Nanobody mutations against a phage ABA sandwich domain protein

A cysteine on a helix, with isoleucine, valine and leucine side chains nearby, marks the binding site on the target, a phage ABA sandwich domain-containing protein from the Bacillus cereus group. The binder is a nanobody (VHH). All structures and outcomes here are computed predictions, and none has been measured.

Target sequence: MDTLSICNETVNHQVATEVLGWEFNSEEGCYYEVTCGAKSRVMEKHDWNPIENLNQSWKVIEHFKKKGFTYNLVEVTKELVEFLELEIIGLGDTLCRIYKETGEFFIFDSHESVANTPMQAICLTGIQVARGEVSHEHEDRNNE

Starting nanobody: EVQLVESGGGLVQAGGSLRLSCVASGITIGNDPMAWYRQPPGNERDWVATIWGQVTFYADSVKGRFTVSRDNAKNTLYLQMNSLEPEDTATYYCWDDNNKIWGQGTLVTVSS

Predicted complex (target, then binder):
């Protein structure tokens, strides 16, 4: 593990636990998936690196598609920068957007991130979507 | 010349607030993964918070009390520290993960 890539490790862990709902066993160094009270070993922490592994980051996309979300992955070009009024820095980066269509015009549950790679953009966006879902649950309970 | 310069540290009473700044020069921080660390007297540096693009992450010990943010127009990373406790006493450092550089640190002392 690259000790100077501390930020990658944080994101990788949050994707596993916060997005995919895996549990981490620190004594074994392994992630587990919990289904109907049963735990299944998924993989060791050192093999989990979605921030640099597209196949693993794609689990984020698959997870949200099952929940009714849609996605866009777009290369950031000069035309897109001008259209979206983005900072000039970012050419060649990836924009990831994960959103859920509603039955109402102009209302979307939408989240997006721009990052240097598709994997980074997917992971960061997925974390934002997962956090948005938690906030909505808390609001529902409070509003009763 | 590439550097990160922290400021905003000082002496504050428990329960108080401070806002730390980390100004970058010689680089544009943009959406870089950046983090705050702290080194309590006589101890190693501990992770405090990370920001990557618009996504933030916090150590359990500071969650709910500290907020990391940045202002790209000012090329500056911030750490808002509320409800400070004596255990928050440390030298605070900022880190830019893409450029692999640390700032020189700013001392925060929280008194009872």
């Amino acid at each position: 593990m690259d000790t100077l890539s501390i930020c990658n490790e944080t994101v990788n862990h949050q994707v596993a636990t916060e997005v995919l709902g895996w549990e981490f066993n620190s004594e074994e160094g392994c992630y587990y998936e919990v289904t109907c009270g049963a735990k299944s070993r998924v993989m060791e922490k050192h093999d989990w690196n979605p921030i640099e592994n597209l196949n693993q980051s794609w689990k984020v996309i698959e997870h949200f598609k099952k929940k009714g979300f849609t996605y866009n992955l777009v290369e950031v070009t000069k035309e897109l920068v001008e259209f979206l009024e983005l900072e000039i820095i970012g050419l060649g980066d990836t924009l990831c957007r994960i959103y859920k269509e509603t039955g109402e015009f102009f209302i979307f549950d939408s989240h997006e991130s721009v990052a240097n790679t598709p994997m980074q953009a997917i992971c960061l966006t997925g974390i934002q979507v997962a956090r948005g879902e938690v906030s909505h649950e808390h609001e529902d309970r409070n509003n009763e | 010349e590439v550097q990160l310069v922290e400021s905003g540290g000082g002496l504050v009473q428990a329960g108080g607030s401070l806002r730390l700044s980390c100004v970058a020069s010689g680089i544009t921080i943009g959406n870089d993964p950046m983090a705050w660390y702290r080194q309590p007297p006589g101890n190693e540096r501990d992770w405090v918070a990370t920001i990557w693009g618009q996504v933030t992450f916090y150590a359990d010990s500071v969650k709910g009390r500290f907020t990391v943010s940045r202002d790209n127009a000012k090329n500056t990373l911030y750490l808002q520290m509320n409800s400070l406790e004596p255990e928050d006493t440390a030298t605070y450092y900022c880190w830019d993960d893409n450029n692999k550089i640390w700032g020189q640190g700013t001392l925060v002392t929280v008194s009872s």

Numbering runs sequentially along each chain, with no antibody scheme. At the start, the binder's Pro33, Thr50, Trp52 and Asp97 surround that cysteine, target Cys7. CDR2 spans two helical stretches of the target, one carrying Cys7, Thr10, Val11 and Gln14, the other Leu124, Ile127, Gln128 and Arg131, while CDR3 lies against target Leu4. Each step makes one mutation in the working design, the best binder so far, and is judged against it.

Step 1. Val55 to Ile changes a CDR2 residue that rests against target Leu124, Ile127 and Gln128. Probably, the mutation leaves the binder holding the target far less tightly. The prediction no longer places the binder reliably, so there are no new contacts to read. Isoleucine is only one carbon larger, which suggests very little spare room against this helix. Val55 stays.

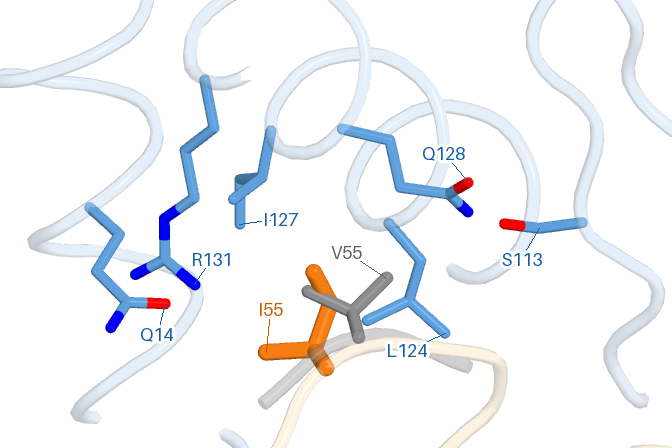
Val55 to Ile, with the old side chain in gray, the new one in orange, and target residues including Leu124, Ile127 and Gln128 in blue. In every panel, a dashed line is a polar contact in that particular model; a bond that most other predictions lack is treated as absent in the text.

Step 2. Asn31 to Tyr changes a CDR1 residue that only grazes target Val114. The mutation is worth a look, because it is predicted to improve binding. Tyr31 settles against Val114, and the likely gain is that a longer side chain covers nonpolar surface that asparagine hardly reaches. Tyr31 enters the working design.

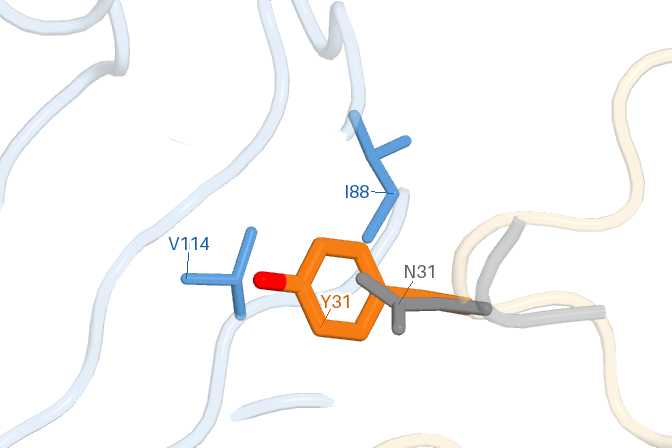
Asn31 to Tyr, beside target Ile88 and Val114.

Step 3. Val55 to Phe puts an aromatic ring where valine meets target Leu124, Ile127 and Gln128. Adding it to the binder should make binding much weaker. No dependable bound arrangement emerges. As with isoleucine, the extra bulk may keep CDR2 from seating on the helix. Val55 is kept.

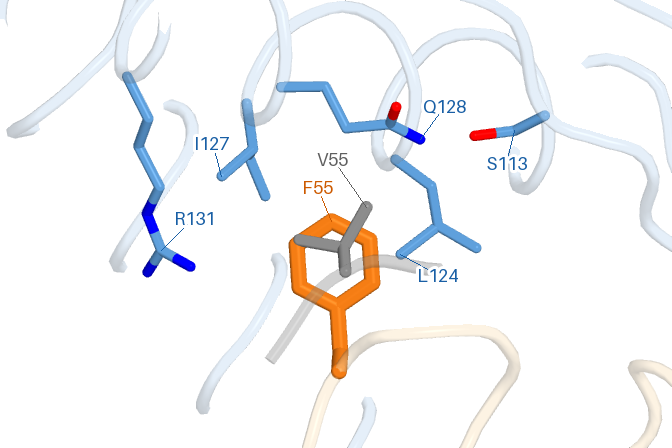
Val55 to Phe, with target Leu124, Ile127 and Gln128.

Step 4. Pro33 to Arg replaces the CDR1 residue lying on target Cys7. The binder probably holds the target far less tightly as a result. Arg33 meets target Leu4 instead, and the whole binder shifts. Its Tyr31 picks up target Glu112 and Ser113, but its Trp47, Trp52 and Val55 lose target Thr10, Asn8 and Leu124, respectively. A long, charged side chain seems unable to fit where compact proline sits, and Pro33 remains.

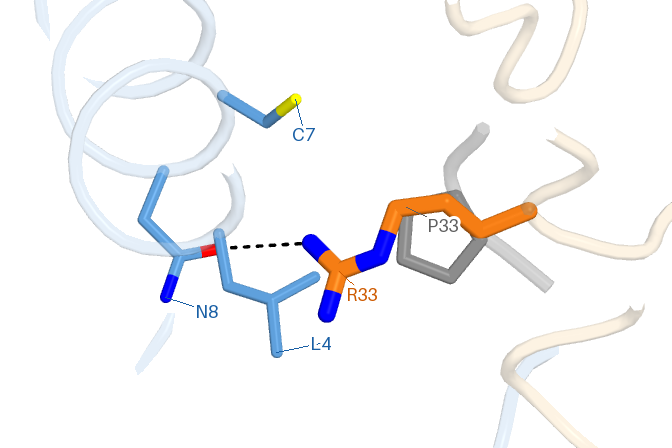
Pro33 to Arg, near target Leu4, Cys7 and Asn8.

Step 5. Trp95 to Phe shrinks a CDR3 ring that, in the working design, leans on target Ile6. The mutation is of interest because it hardly moves predicted binding. Phe95 makes no lasting contact with the target, so the tryptophan's contact appears to contribute little. With no clear gain, the working design keeps Trp95.

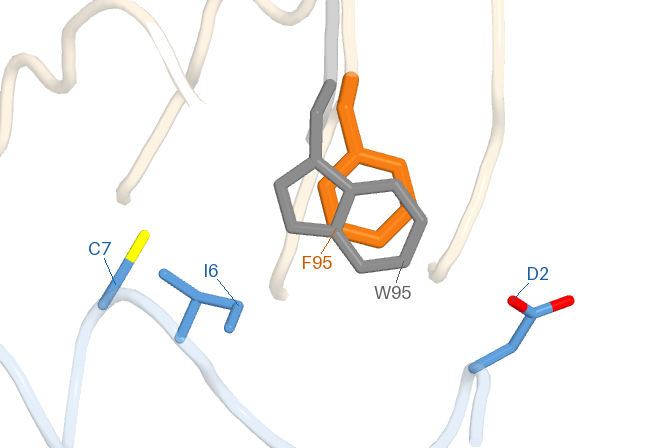
Trp95 to Phe, with target Asp2, Ile6 and Cys7.

Step 6. Thr56 to Ile alters a CDR2 residue whose backbone hydrogen-bonds to target Arg131. This mutation should make binding much weaker. The binder's position on the target becomes uncertain. A backbone bond does not directly need the threonine side chain, so the contacts do not explain the loss, though the hydroxyl may help shape the loop. Thr56 stays.

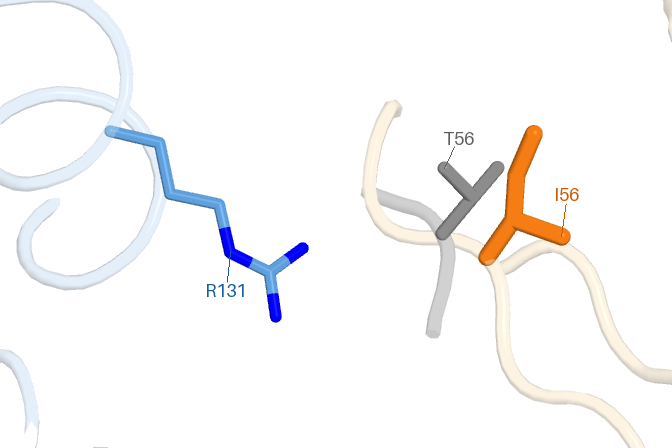
Thr56 to Ile, beside target Arg131.

Step 7. Tyr31 to Glu swaps the ring on target Val114 for an acidic side chain. Probably, this leaves the binder attached less tightly. Glu31 gives up Val114 and only brushes target Ile88. Lost nonpolar contact is a plausible cause, and a negative charge may also be unwelcome on this part of the target. Tyr31 is retained.

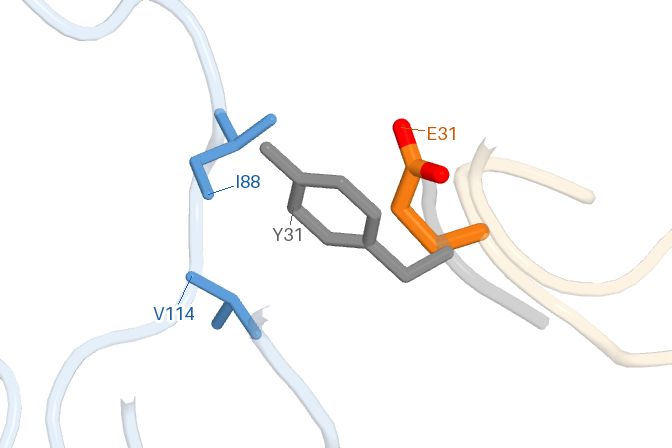
Tyr31 to Glu, with target Ile88 and Val114.

Step 8. Tyr31 to Arg swaps the same ring on target Val114 for a basic side chain. The mutation deserves a look, because it improves modelled binding. Arg31 still lies against Val114, and it adds a hydrogen bond to that residue's backbone and a salt bridge with target Asp93. Its long stem apparently does the ring's job while its charged tip finds polar partners. The acidic Asp93 would also account for glutamate's poor showing. Arg31 is carried forward.

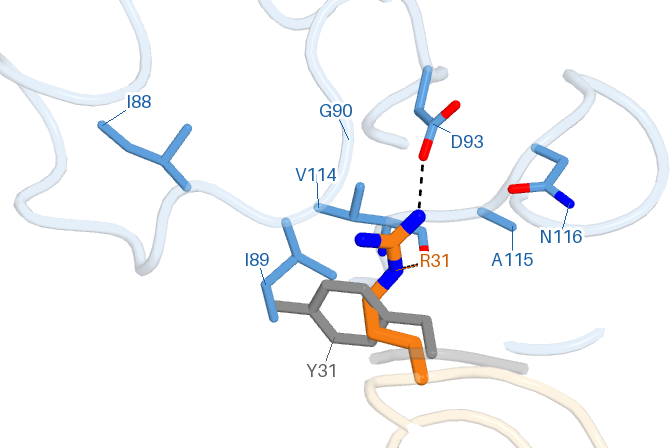
Tyr31 to Arg, among target residues including Ile88, Asp93 and Val114.

Step 9. Lys100 to Val changes a CDR3 residue that now only skims target Leu4 and Ser5. Putting valine here should make binding weaker. Val100 has no persistent target contact. Elsewhere, the binder's Arg31 and Asp97 lose their hydrogen bonds to target Val114 and Ser5, and its Trp47 leaves target Thr10. The cost therefore looks indirect, perhaps through a change in how CDR3 sits. Lys100 stays.

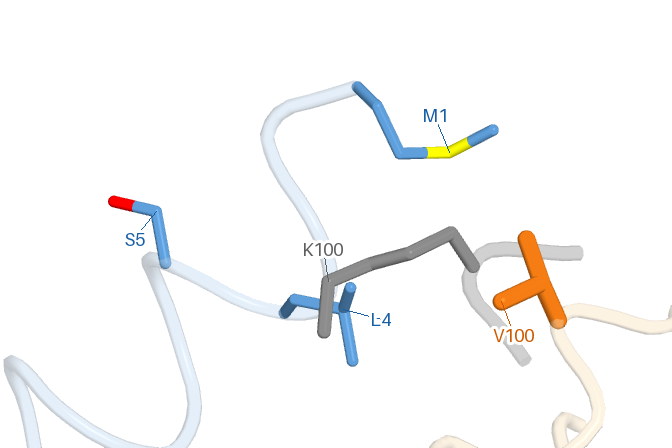
Lys100 to Val, near target Met1, Leu4 and Ser5.

Step 10. Trp52 to Ile replaces the CDR2 ring nestled among target Cys7, Asn8, Val11, Ile51, Gln120 and Leu124. In all likelihood, this leaves the binder gripping far less tightly. Ile52 reaches only Leu124. The broad indole seems to fill a pocket between the helices that a smaller aliphatic group leaves mostly empty. Trp52 is kept.

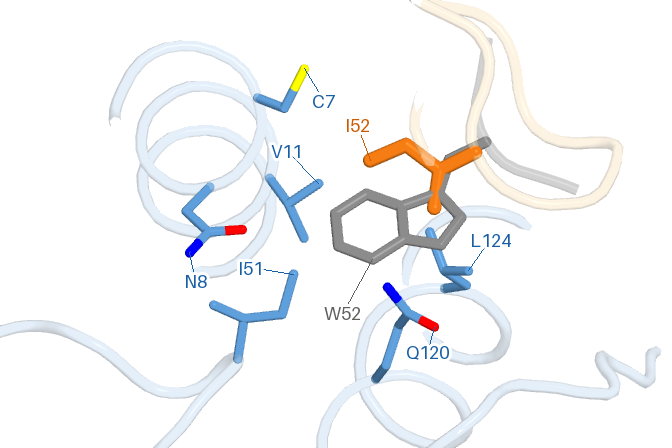
Trp52 to Ile, with target Cys7, Asn8, Val11, Ile51, Gln120 and Leu124.

Step 11. Gly30 to Arg adds a side chain at a CDR1 position with no stable target contact. It is worth noting because predicted binding stays about the same. Arg30 lies against target Ile89, while the binder's Asp97 loses its hold on target Ser5, hydrogen bond included. The gain and the loss may simply cancel. Gly30 remains.

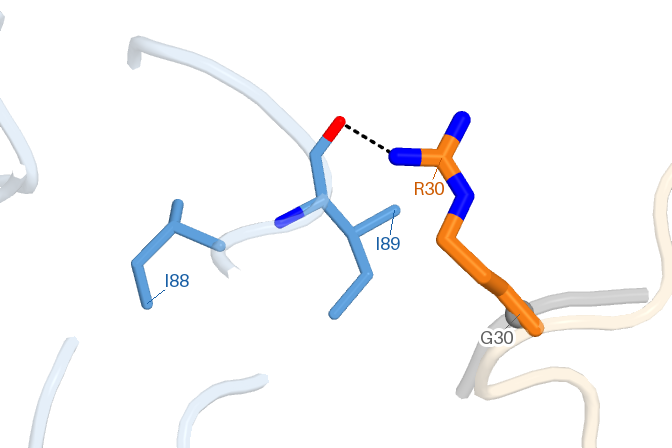
Gly30 to Arg, beside target Ile88 and Ile89.

Step 12. Arg31 to Phe replaces the residue that pairs with target Asp93 and both covers and hydrogen-bonds to target Val114. Adding this mutation should make binding weaker. Phe31 turns to target Gly90 and Leu91, and the binder's Trp102 gains contact with target Ile6. These nonpolar contacts apparently cannot repay the lost salt bridge and the hold on Val114. Arg31 stays.

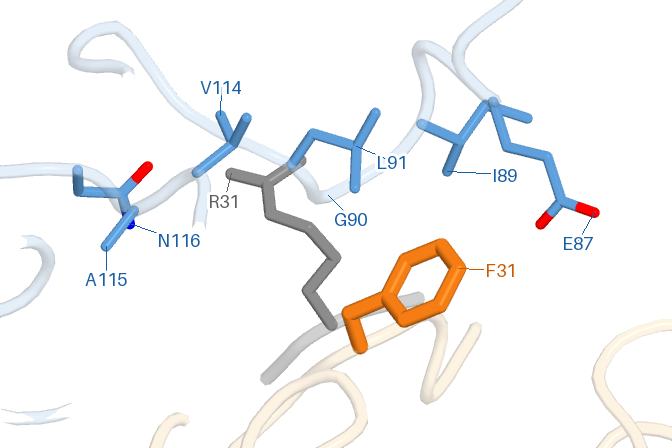
Arg31 to Phe, with target residues including Gly90, Leu91 and Val114.

Step 13. Gln54 to Tyr changes a CDR2 residue that currently lies against target Gln128 and hydrogen-bonds both to it and to the backbone of target Glu112. Probably, the mutation leaves binding far looser. Tyr54 contacts target Ile88 instead, and the binder's Arg31 comes away from target Val114. The rigid ring likely cannot reproduce the amide's bonds, and it may disturb the neighbouring CDR1 as well. Gln54 is retained.

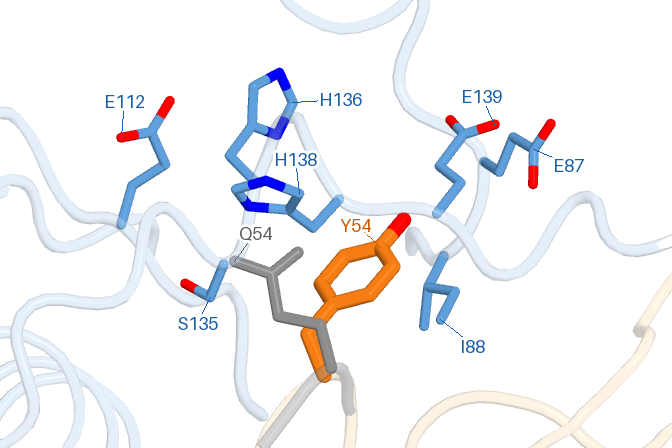
Gln54 to Tyr, with target residues including Glu87, Ile88 and Glu112.

Step 14. Val55 to Phe comes up again, now with Arg31 in the binder and the valine touching target Leu124 and Gln128. The repeat is worth a look, because it again severely impairs predicted binding. The binder has no reliable placement, which suggests that the size limit at position 55 holds with either tyrosine or arginine at 31. Val55 stays.

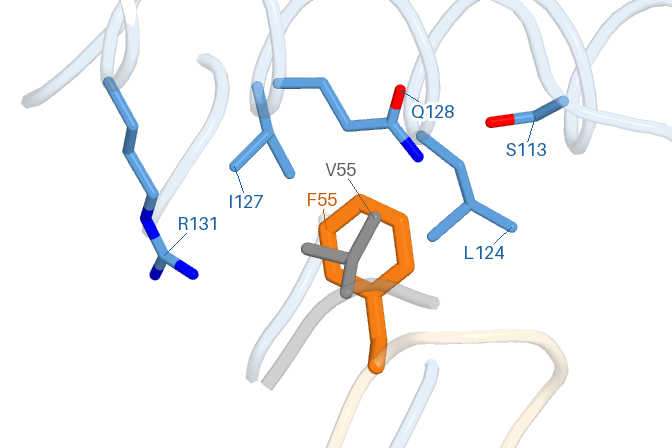
Val55 to Phe, near target Ser113, Leu124, Ile127, Gln128 and Arg131.

Step 15. Phe57 to Thr replaces a CDR2 ring spread over target Thr10, Val11, Gln14 and Ile127. Adding this mutation to the binder should make binding tighter. Thr57 keeps Thr10 and Gln14 and forms a hydrogen bond to the latter. The binder's Trp47 and Thr50 now reach target Ile6, and Thr50 hydrogen-bonds to target Thr10, although binder Val55 loses target Gln128. The smaller, polar residue plausibly suits Gln14 and lets its neighbours settle closer to the helix. Thr57 joins the working design.

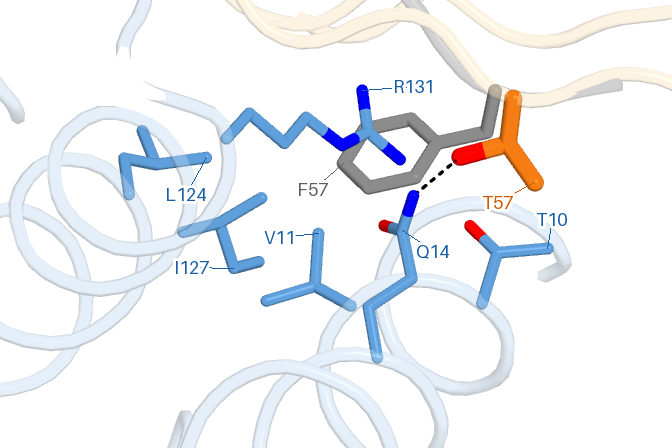
Phe57 to Thr, with target residues including Thr10, Val11, Gln14 and Ile127.

Step 16. Trp52 to Tyr puts a different aromatic among target Cys7, Asn8, Val11, Ile51, Gln120 and Leu124. This probably leaves the binder holding on far less tightly. Tyr52 keeps these partners except Gln120, and even hydrogen-bonds to Asn8. However, the binder's Thr50 and Thr57 lose their hydrogen bonds to target Thr10 and Gln14, and Thr50 slips off target Ile6. Together with the isoleucine result, this suggests that the pocket needs the indole's full size and shape. Trp52 remains.

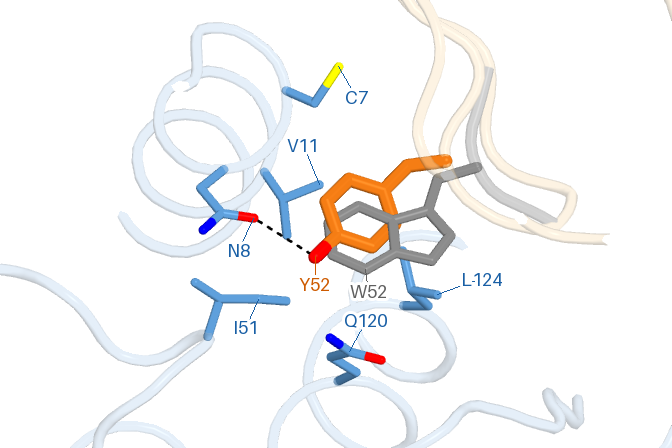
Trp52 to Tyr, among target Cys7, Asn8, Val11, Ile51, Gln120 and Leu124.

Step 17. Thr50 to Tyr enlarges a CDR2 residue that touches target Ile6 and Cys7 and hydrogen-bonds to target Thr10. The mutation merits attention because it greatly impairs computed binding. Tyr50 lies over target Cys7, Thr10 and Val11 without that bond, and the binder's Trp47, Trp52 and Asn72 lose target Thr10, Asn8 and Ile88, respectively. The ring may act as a wedge between closely fitted surfaces. Thr50 is kept.

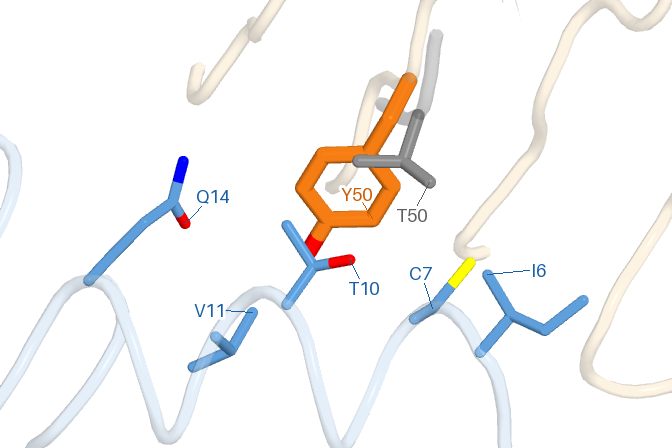
Thr50 to Tyr, with target Ile6, Cys7, Thr10, Val11 and Gln14.

Step 18. Asp97 to Arg reverses the charge of a CDR3 residue that sits against target Ser5 and Cys7 and hydrogen-bonds to the serine. Arginine here should make binding much weaker. Arg97 keeps Cys7 and bonds to target Asn8 instead. The binder gains contacts with target Thr3 and Leu4, but its Tyr37 and Thr50 leave target Ile6, and Thr50 loses its bond to target Thr10. The longer side chain seems to trade a close fit on the helix for less useful contacts near the chain's end. Asp97 stays.

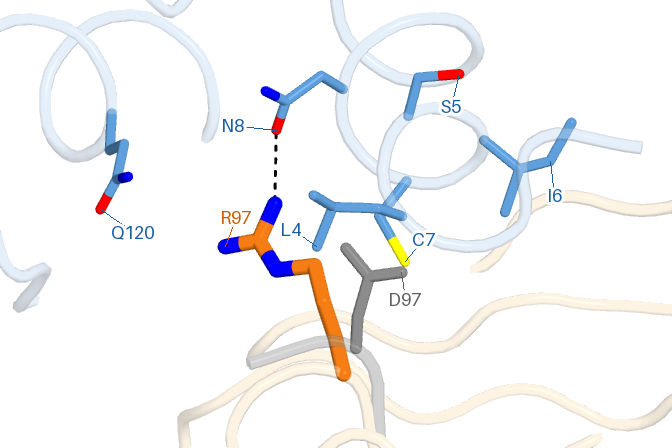
Asp97 to Arg, with target residues including Ser5, Ile6, Cys7 and Asn8.

The best design overall is the one from step 15, which differs from the start by Asn31 to Arg and Phe57 to Thr. It is predicted to bind far better than the starting nanobody, and its interface is modelled with confidence.

Final nanobody: EVQLVESGGGLVQAGGSLRLSCVASGITIGRDPMAWYRQPPGNERDWVATIWGQVTTYADSVKGRFTVSRDNAKNTLYLQMNSLEPEDTATYYCWDDNNKIWGQGTLVTVSS

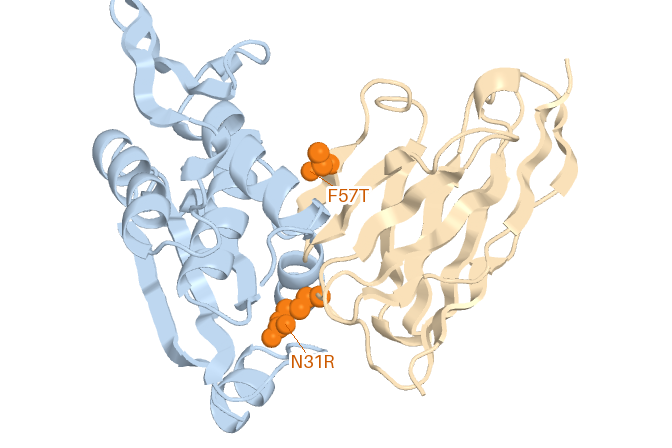
The whole final complex, with the target in pale blue, the binder in pale orange and the side chains that differ from the start as orange spheres.

Against this target, the predictions favor a binder anchored by CDR2. Tryptophan at 52 fills the space between the helices, and neither isoleucine nor tyrosine substitutes for it. Compact side chains are preferred around it: valine at 55 against target Leu124 and Ile127, threonines at 50 and 57 hydrogen-bonding to target Thr10 and Gln14, and proline at 33 on target Cys7. The binder's framework residues Tyr37 and Trp47 cover target Ile6, though no step tests them.

At the edges, the predictions favor matched polar partners. Arginine at 31 does best of the residues tried there, reaching target Asp93 and Val114, and aspartate at 97 bonds to target Ser5. The binder's Gln54, Thr56 and Lys100 each outperform the one replacement tried, while positions 30 and 95 tolerate theirs without gain. The main things to avoid are added bulk at 33, 50, 54, 55 or 97, a smaller side chain at 52 and an acid at 31. A new contact is not expected to help when it costs the close fit along the target's helices.